# Minibinder variants against ribosomal RNA large subunit methyltransferase H

Our target is ribosomal RNA large subunit methyltransferase H from Chloroflexota.

Target sequence: MAKLSGQITVTAVGKIKAKHWRAAQDEYLKRLSRYTTIKLVEVKDVVGRGRPDEAAMAQEGETLLKASANVRRRIALTPTGKLLGSETFARFVQKEVEAYGRIAFLIGGPLGFSPDVLDQCPVQISLSPLTFTHELARVILLEQLYRAATIVAGEKYHK

Starting binder sequence: MDLERMREILKRLQELSKKVESEWTSEVLERIIDALGKYENIEERLQAIADVIQEEVEKEENQ

Computed backbone of the complex, before any changes:
Amino acid sequence: MAKLSGQITVTAVGKIKAKHWRAAQDEYLKRLSRYTTIKLVEVKDVVGRGRPDEAAMAQEGETLLKASANVRRRIALTPTGKLLGSETFARFVQKEVEAYGRIAFLIGGPLGFSPDVLDQCPVQISLSPLTFTHELARVILLEQLYRAATIVAGEKYHK
Amino acid sequence: MDLERMREILKRLQELSKKVESEWTSEVLERIIDALGKYENIEERLQAIADVIQEEVEKEENQ
């Protein structure tokens, strides 16, 4: 029985290359699918491919916004965003899904988000003041979402 | 939150990830999933997964 009855998309720059992180990502997606409609959308990483950083950020931003165009709420993961404990994060996710139906969490590339993306993300949250690799950030976000789903469902995964 | 310790753990995780050569068994995957879920504190969580990966790397090096 899903208590997060909307759709949650994770829209992330880059592909996980390390097989162990991809396996962890896939396991959390599997677990989350019992609680909500969860989607992962990967967009191309263009930083460091011979482009000026500003142009690469702008291109990544355009692609992120296109890939999340069908949602009514975008939430950016940034190092400077609001740090939330697990209970607070669960209530935040629950309220966002209830209010907007289709929401997206955005994970940027190595240079972060362009100003255009941030203008389209009314909420910024943080997993840590430190910048994680995109692989680690994605796995941790998915675990936090799974934990949130279990909290909303009243299950004992969260201690 | 100890940012210096977290930087050390993140550096360790990056180096360990480079050393993993084979796909993990379902048993190892379950250990990673358990480690990620064991603690609420992000620093402890990162340390726990680094420890699991360290053990797996050491097993591969002894083969």

Every structure and outcome here is a computed prediction, untested by experiment.

1. We begin with S17V/I53V, comparing it with the template, our best design so far, which for now is the starting binder. S17, in the binder's first helix, hydrogen bonds to target H20 and W21, and I53, in the third helix, rests against the same W21. The predicted verdict is a severely impaired binder. The model cannot place it reliably on the target. Valine lacks serine's hydroxyl and is shorter than isoleucine, so either change could loosen the hold around W21.

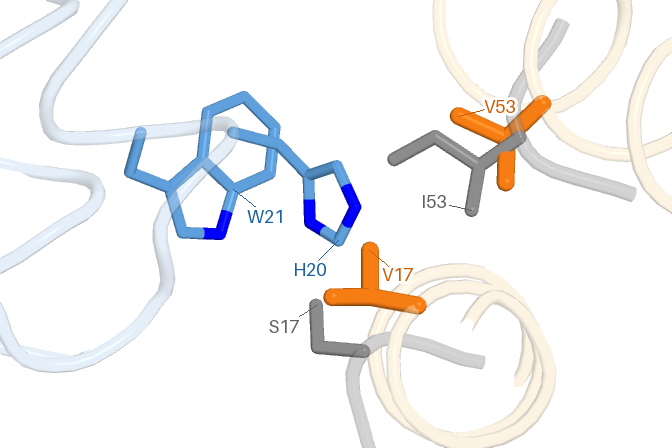
S17V/I53V beside target H20 and W21, with old side chains in gray, new ones in orange and target residues in blue. Only one of the repeated predictions is pictured each time, with dashes for its possible hydrogen bonds; the text goes by what most predictions agree on, which may be fewer bonds.

2. Next comes K38P/R45V. Binder K38, in the second helix, has no lasting contact with the target, while R45, in the third, forms a salt bridge with target E143 near the like-charged R147. Per the model, binding moves sharply downward, and no dependable complex emerges. Valine cannot make the salt bridge, and proline may distort the helix, but we cannot separate the two effects.

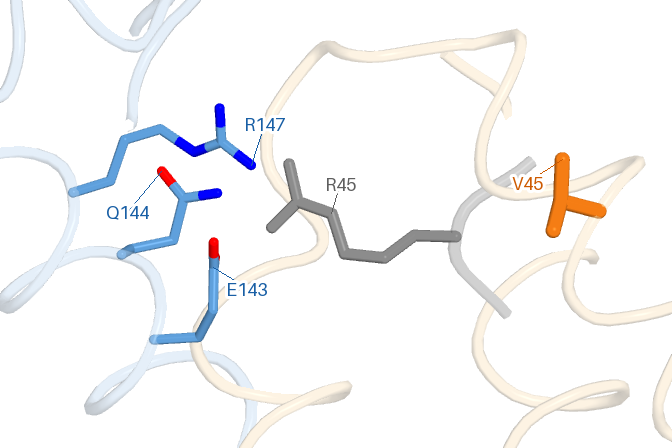
R45V laid onto the template's pose, with target E143, Q144 and R147.

3. W24F changes a tryptophan in the binder's first loop that leans on target H20. Once it is in the sequence, affinity is expected to be lower. The binder's placement becomes uncertain, leaving no new contacts to read. Perhaps this template needs the larger ring to steady its loop against H20.

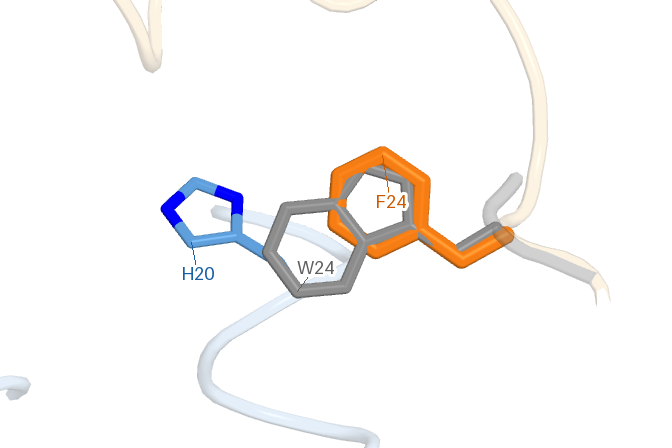
W24F next to target H20.

4. V20L/Y39A alters both binder loops. V20 touches target H20, and the backbone of Y39 hydrogen bonds to target R147. The pair appears highly beneficial to predicted binding, and becomes the template. L20 stays against H20, while A39 only grazes R147. Binder L13 and S17 now press on target W21 and binder E23 on target A23, although binder E40 loses contacts with target S86. The longer leucine may seat the binder better around H20 and W21, but removing the tyrosine could also be responsible.

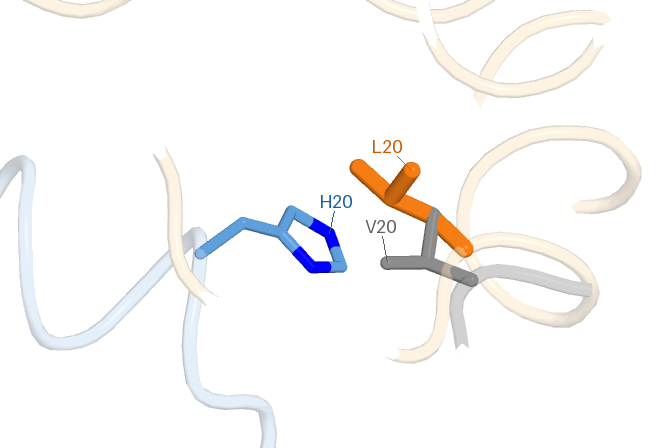
V20L alongside target H20.

5. Now consider W24N/L36W. Binder W24 lies against target H20 and A24. L36, in the second helix, contacts target Y28 and E143, and its backbone hydrogen bonds to R147. Set against the template, this variant is predicted to be a much weaker binder. It finds no convincing position on the target. Tryptophan may be too bulky for the leucine's space, and asparagine gives up the loop's broad aromatic surface.

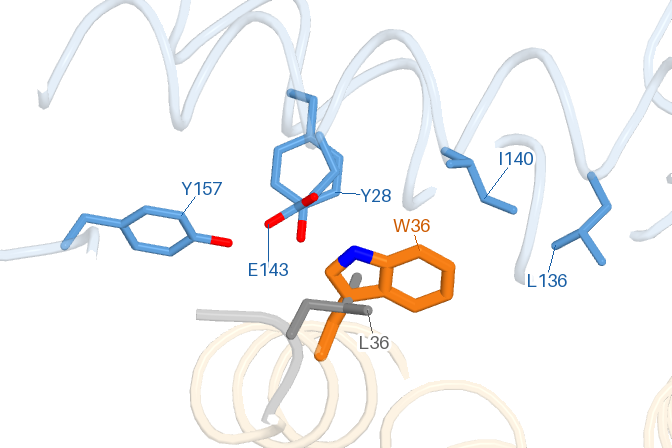
L36W among target Y28, L136, I140, E143 and Y157.

6. In Q14R/L29A, we change a first-helix glutamine that just brushes target T133 and a second-helix leucine that covers target A23, A24 and E27. The computed verdict is a greatly impaired binder. R14 merely skims target T131, and A29 reaches only A23. Binder S17 also loses its hydrogen bonds to target H20 and W21, and binder L13 comes off W21. A gap left by alanine could shift the helices, though the arginine may contribute.

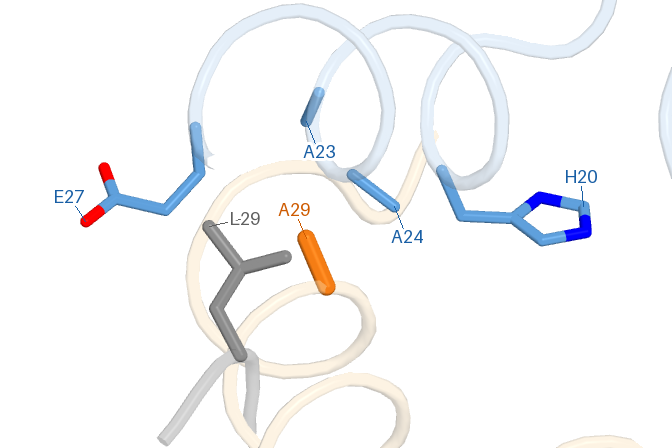
L29A facing target H20, A23, A24 and E27.

7. W24S puts a small polar residue in place of the binder ring that meets target H20 and A24. Modelled binding moves downward from the template. Serine makes only glancing contact with target K19 and H20. Binder I32 and I33 pick up target H20 and A24 respectively, but binder S17 lets go of target W21, and binder E23 of target A23. The ring probably helps hold this end of the binder in position.

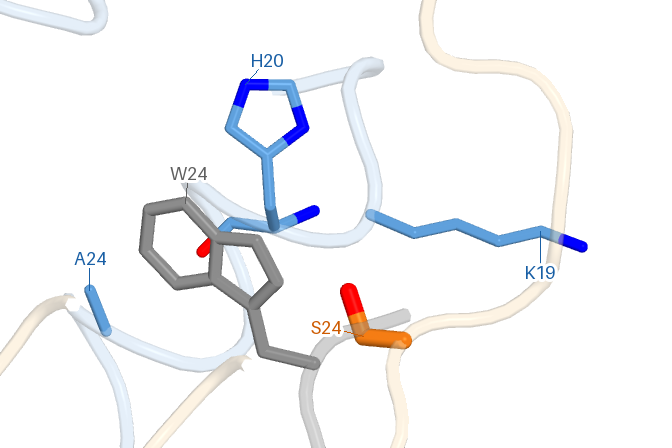
W24S near target K19, H20 and A24.

8. I42E concerns a residue in the binder's third helix that nestles against target F132 and I140. With this change in the sequence, predicted affinity is far lower. The glutamate instead contacts target S128 and hydrogen bonds to it. Hydrogen bonds from binder G37 to target R147 and from binder R45 to target S86 disappear, and binder W24 leaves target A24. A charge is probably too costly on this hydrophobic patch for the new bond to compensate.

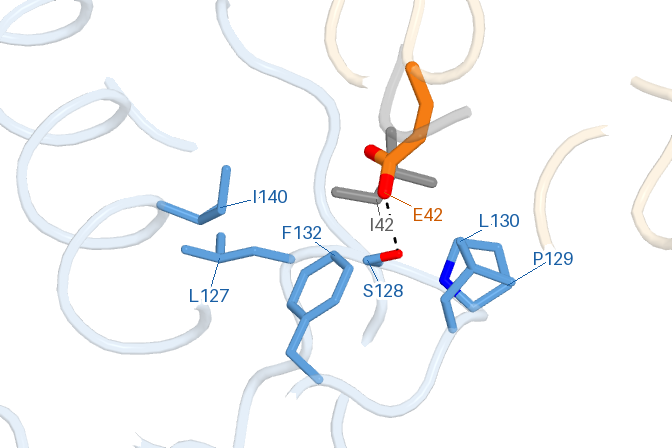
I42E with target L127, S128, P129, L130, F132 and I140.

9. L13I moves the branch point of a side chain in the binder's first helix that touches target W21 and L136. In the model it appears beneficial to binding, and we carry it into the template. I13 keeps W21 but no longer reaches L136, so the contacts alone do not explain the gain. Isoleucine's shape may simply fit better beside the ring.

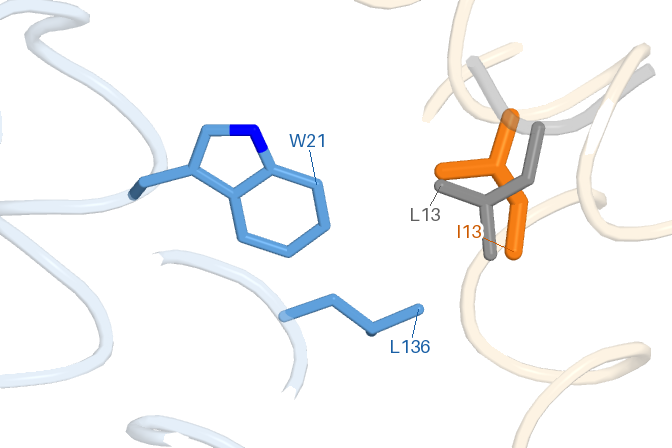
L13I beside target W21 and L136.

10. I13L/E30K restores that leucine next to target W21 and reverses a charge on the second helix. There, binder E30 forms a salt bridge with target R31 while sitting near the negative E27. Against the template, the variant is a weaker binder by prediction. L13 still meets W21 and binder L3 gains target P129, but K30 finds no stable partner. Undoing the previous trial could account for the decline, so any cost of losing the salt bridge remains uncertain.

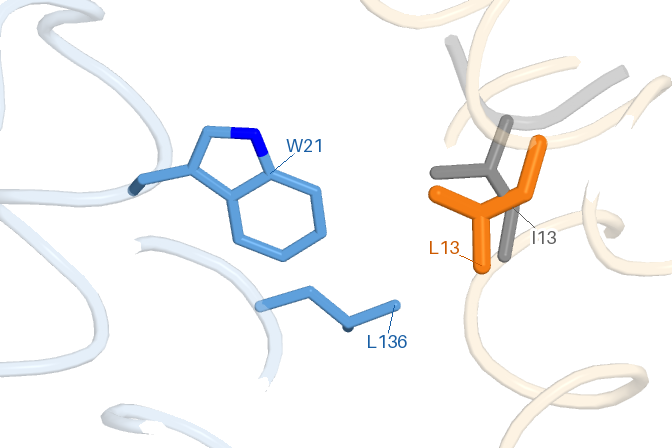
I13L with target W21 and L136.

11. We return to W24F, now on a template carrying V20L, Y39A and L13I, where the tryptophan lies against target H20. The model's verdict is a roughly equivalent binder, and the template keeps W24. Phenylalanine preserves the contact with H20. Since the same change hurts in trial 3, the intervening changes may support this region enough for a smaller ring to serve.

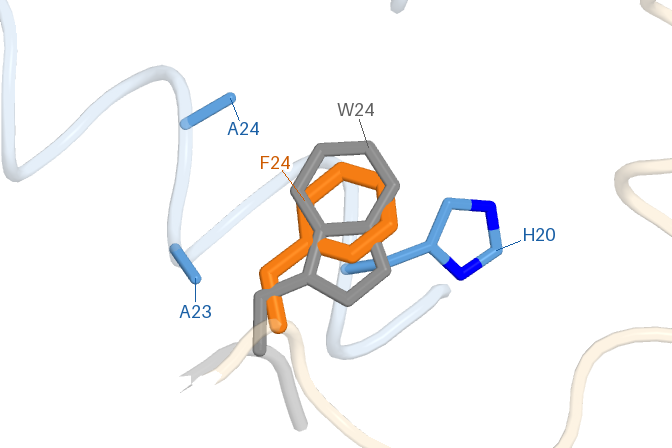
W24F near target H20, A23 and A24.

12. L29M replaces the binder leucine that currently sits on target A23 and E27. According to the model, binding moves downward. Methionine retains E27 but trades A23 for A24. Its longer, more flexible chain probably fits this stretch of target helix less snugly than compact, branched leucine.

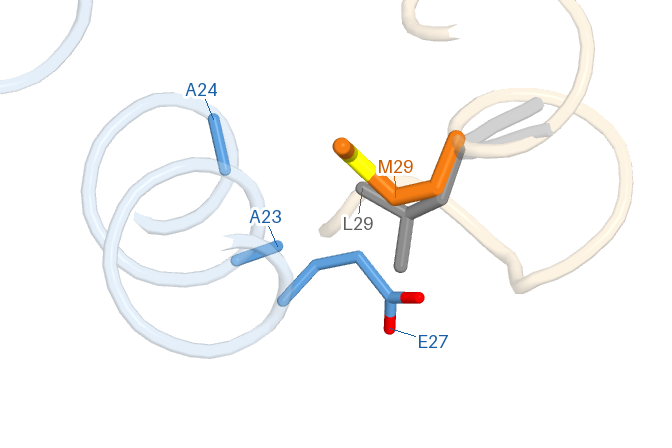
L29M opposite target A23, A24 and E27.

13. I13V/L36Y changes binder I13, which touches target W21, and binder L36, which meets target Y28 and E143 and bonds through its backbone to R147. Once both are in place, expected affinity is much lower. The model settles on no trustworthy arrangement. As in trial 5, a large aromatic at position 36 may crowd the site, but neither trial tests it alone, and valine may also offer W21 too little surface.

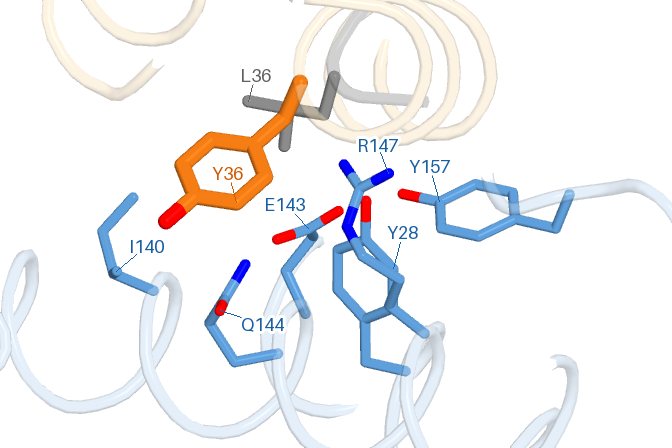
L36Y superimposed on the template's pose, with target Y28, I140, E143, Q144, R147 and Y157.

14. I33F introduces a ring on the binder's second helix, where isoleucine contacts target E27, Y28 and R31. It appears detrimental to computed binding. Phenylalanine touches the same residues, so the contacts offer no clear explanation. The rigid ring may just be harder to accommodate between the helices.

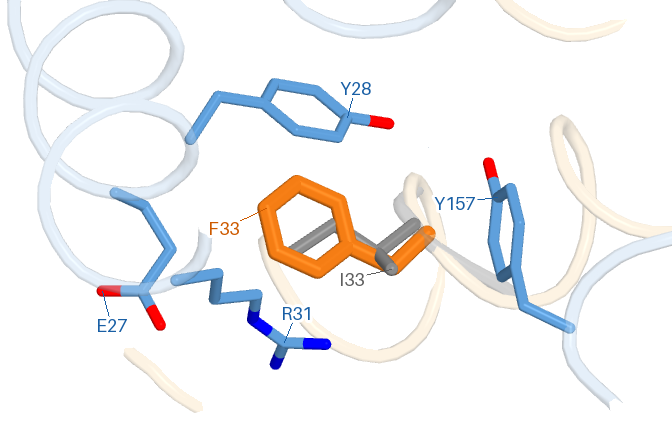
I33F among target E27, Y28, R31 and Y157.

15. L3T/L10V shortens two leucines on the binder's first helix. Both rest on target L130, and L10 also meets target F132. Compared with the template, this variant is modelled as a weaker binder. T3 scarcely reaches L130, and V10 leaves it, contacting target F132 and L136. Both changes reduce the hydrophobic cover over L130, a plausible cause that we cannot assign to either alone.

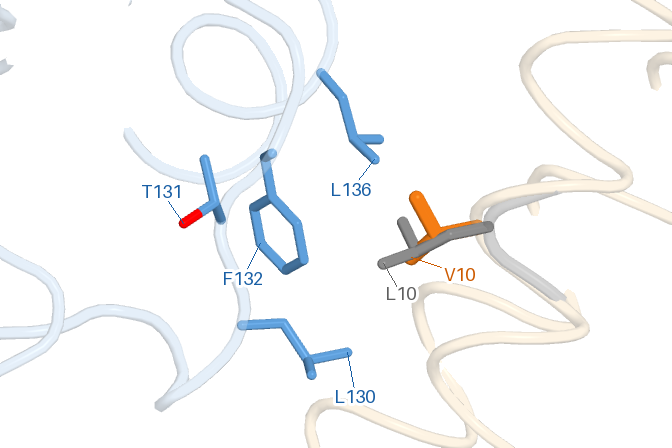
L10V beside target L130, T131, F132 and L136.

16. L29F tries an aromatic residue in place of the binder leucine on target A23 and E27. The predicted verdict is a badly impaired binder. The ring contacts target A24, E27 and Y28, leaving A23, and binder I33 loses its contact with E27. Taken with the alanine and methionine variants, this suggests a site matched to leucine in both size and shape.

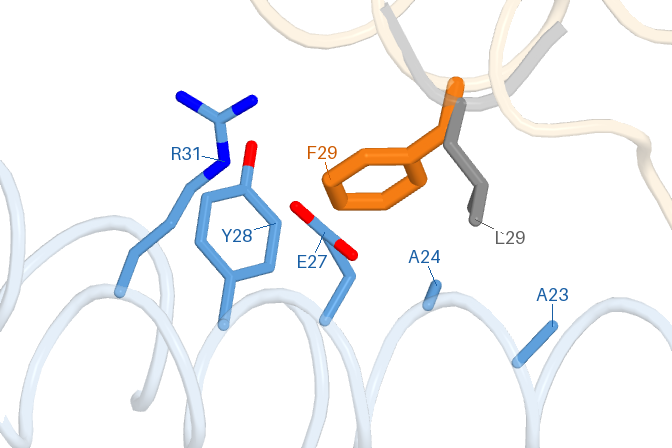
L29F facing target A23, A24, E27, Y28 and R31.

17. M6R/L46F involves the binder's first and third helices. M6 lies on target L130, and L46 on target F132 and L136. Per the model, binding moves steeply downward, and the binder has no well-defined position. Arginine brings a charge to a nonpolar surface, while phenylalanine may overfill the space beside F132. Either could be enough.

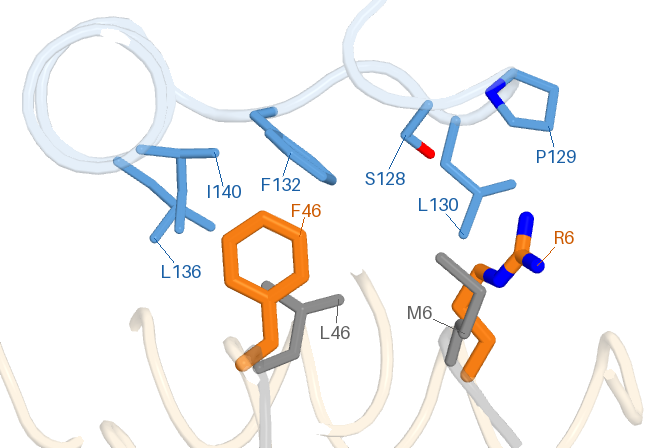
M6R/L46F overlaid on the template's pose, with target S128, P129, L130, F132, L136 and I140.

18. I32F/I53L changes two binder isoleucines. I32, on the second helix, hardly reaches target Y28, while I53 rests on target W21. With the pair in the sequence, predicted affinity is higher, and this becomes the template. F32 now fits against target W21, A24, Y28 and V139, and L53 keeps W21. Binder L36 gives up target Y28, and binder L46 gives up target L136. The ring plausibly fills space that isoleucine leaves empty, although its effect is not separated from that of I53L.

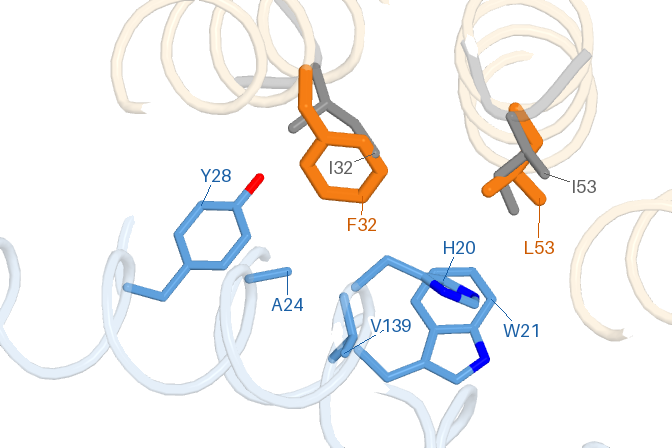
I32F/I53L with target H20, W21, A24, Y28 and V139.

The best design overall is that of trial 18, carrying L13I/V20L/I32F/Y39A/I53L. It is predicted to bind far better than the starting binder, and its interface is modelled with confidence.

Final binder sequence: MDLERMREILKRIQELSKKLESEWTSEVLERFIDALGKAENIEERLQAIADVLQEEVEKEENQ

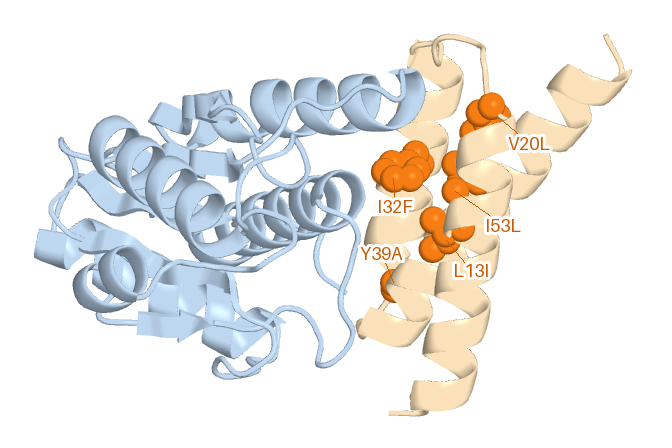
The whole final complex, with the target in pale blue, the binder in pale orange and side chains that differ from the start as orange spheres.

So what does this target want from a binder? The predictions favor closely fitted hydrophobic side chains on two surfaces. The first is the target helix bearing H20, W21 and Y28. Around its W21, the favored binder places I13, I49, L53 and the aromatic F32, with a small hydroxyl-bearing S17 to bond to H20 and W21. Target H20 is also covered by leucine at binder position 20 and a ring at 24, where tryptophan is the safer choice. Further along, the model prefers branched aliphatic residues, leucine at binder position 29 and isoleucine at 33.

The second surface includes target L130, F132 and I140, which are met by nonpolar residues at binder positions 3, 6, 10, 42 and 46. Polar contacts border these surfaces in the best design: binder R45 pairs with target E143, binder E30 pairs with target R31, and the binder backbone at 36, 37 and 39 hydrogen bonds to target R147, which requires no large side chain at 39.

The predictions argue most directly against glutamate at binder position 42, serine at 24, methionine or phenylalanine at 29, and phenylalanine at 33. Paired changes also cast doubt on large aromatics at 36 and 46, a charge at 6, proline at 38, shorter side chains at 3, 10 and 29, and loss of the polar groups at 17 and 45. Added bulk seems favored where there is room to fill, as at 32, and is a poor bet where the existing side chain already fits.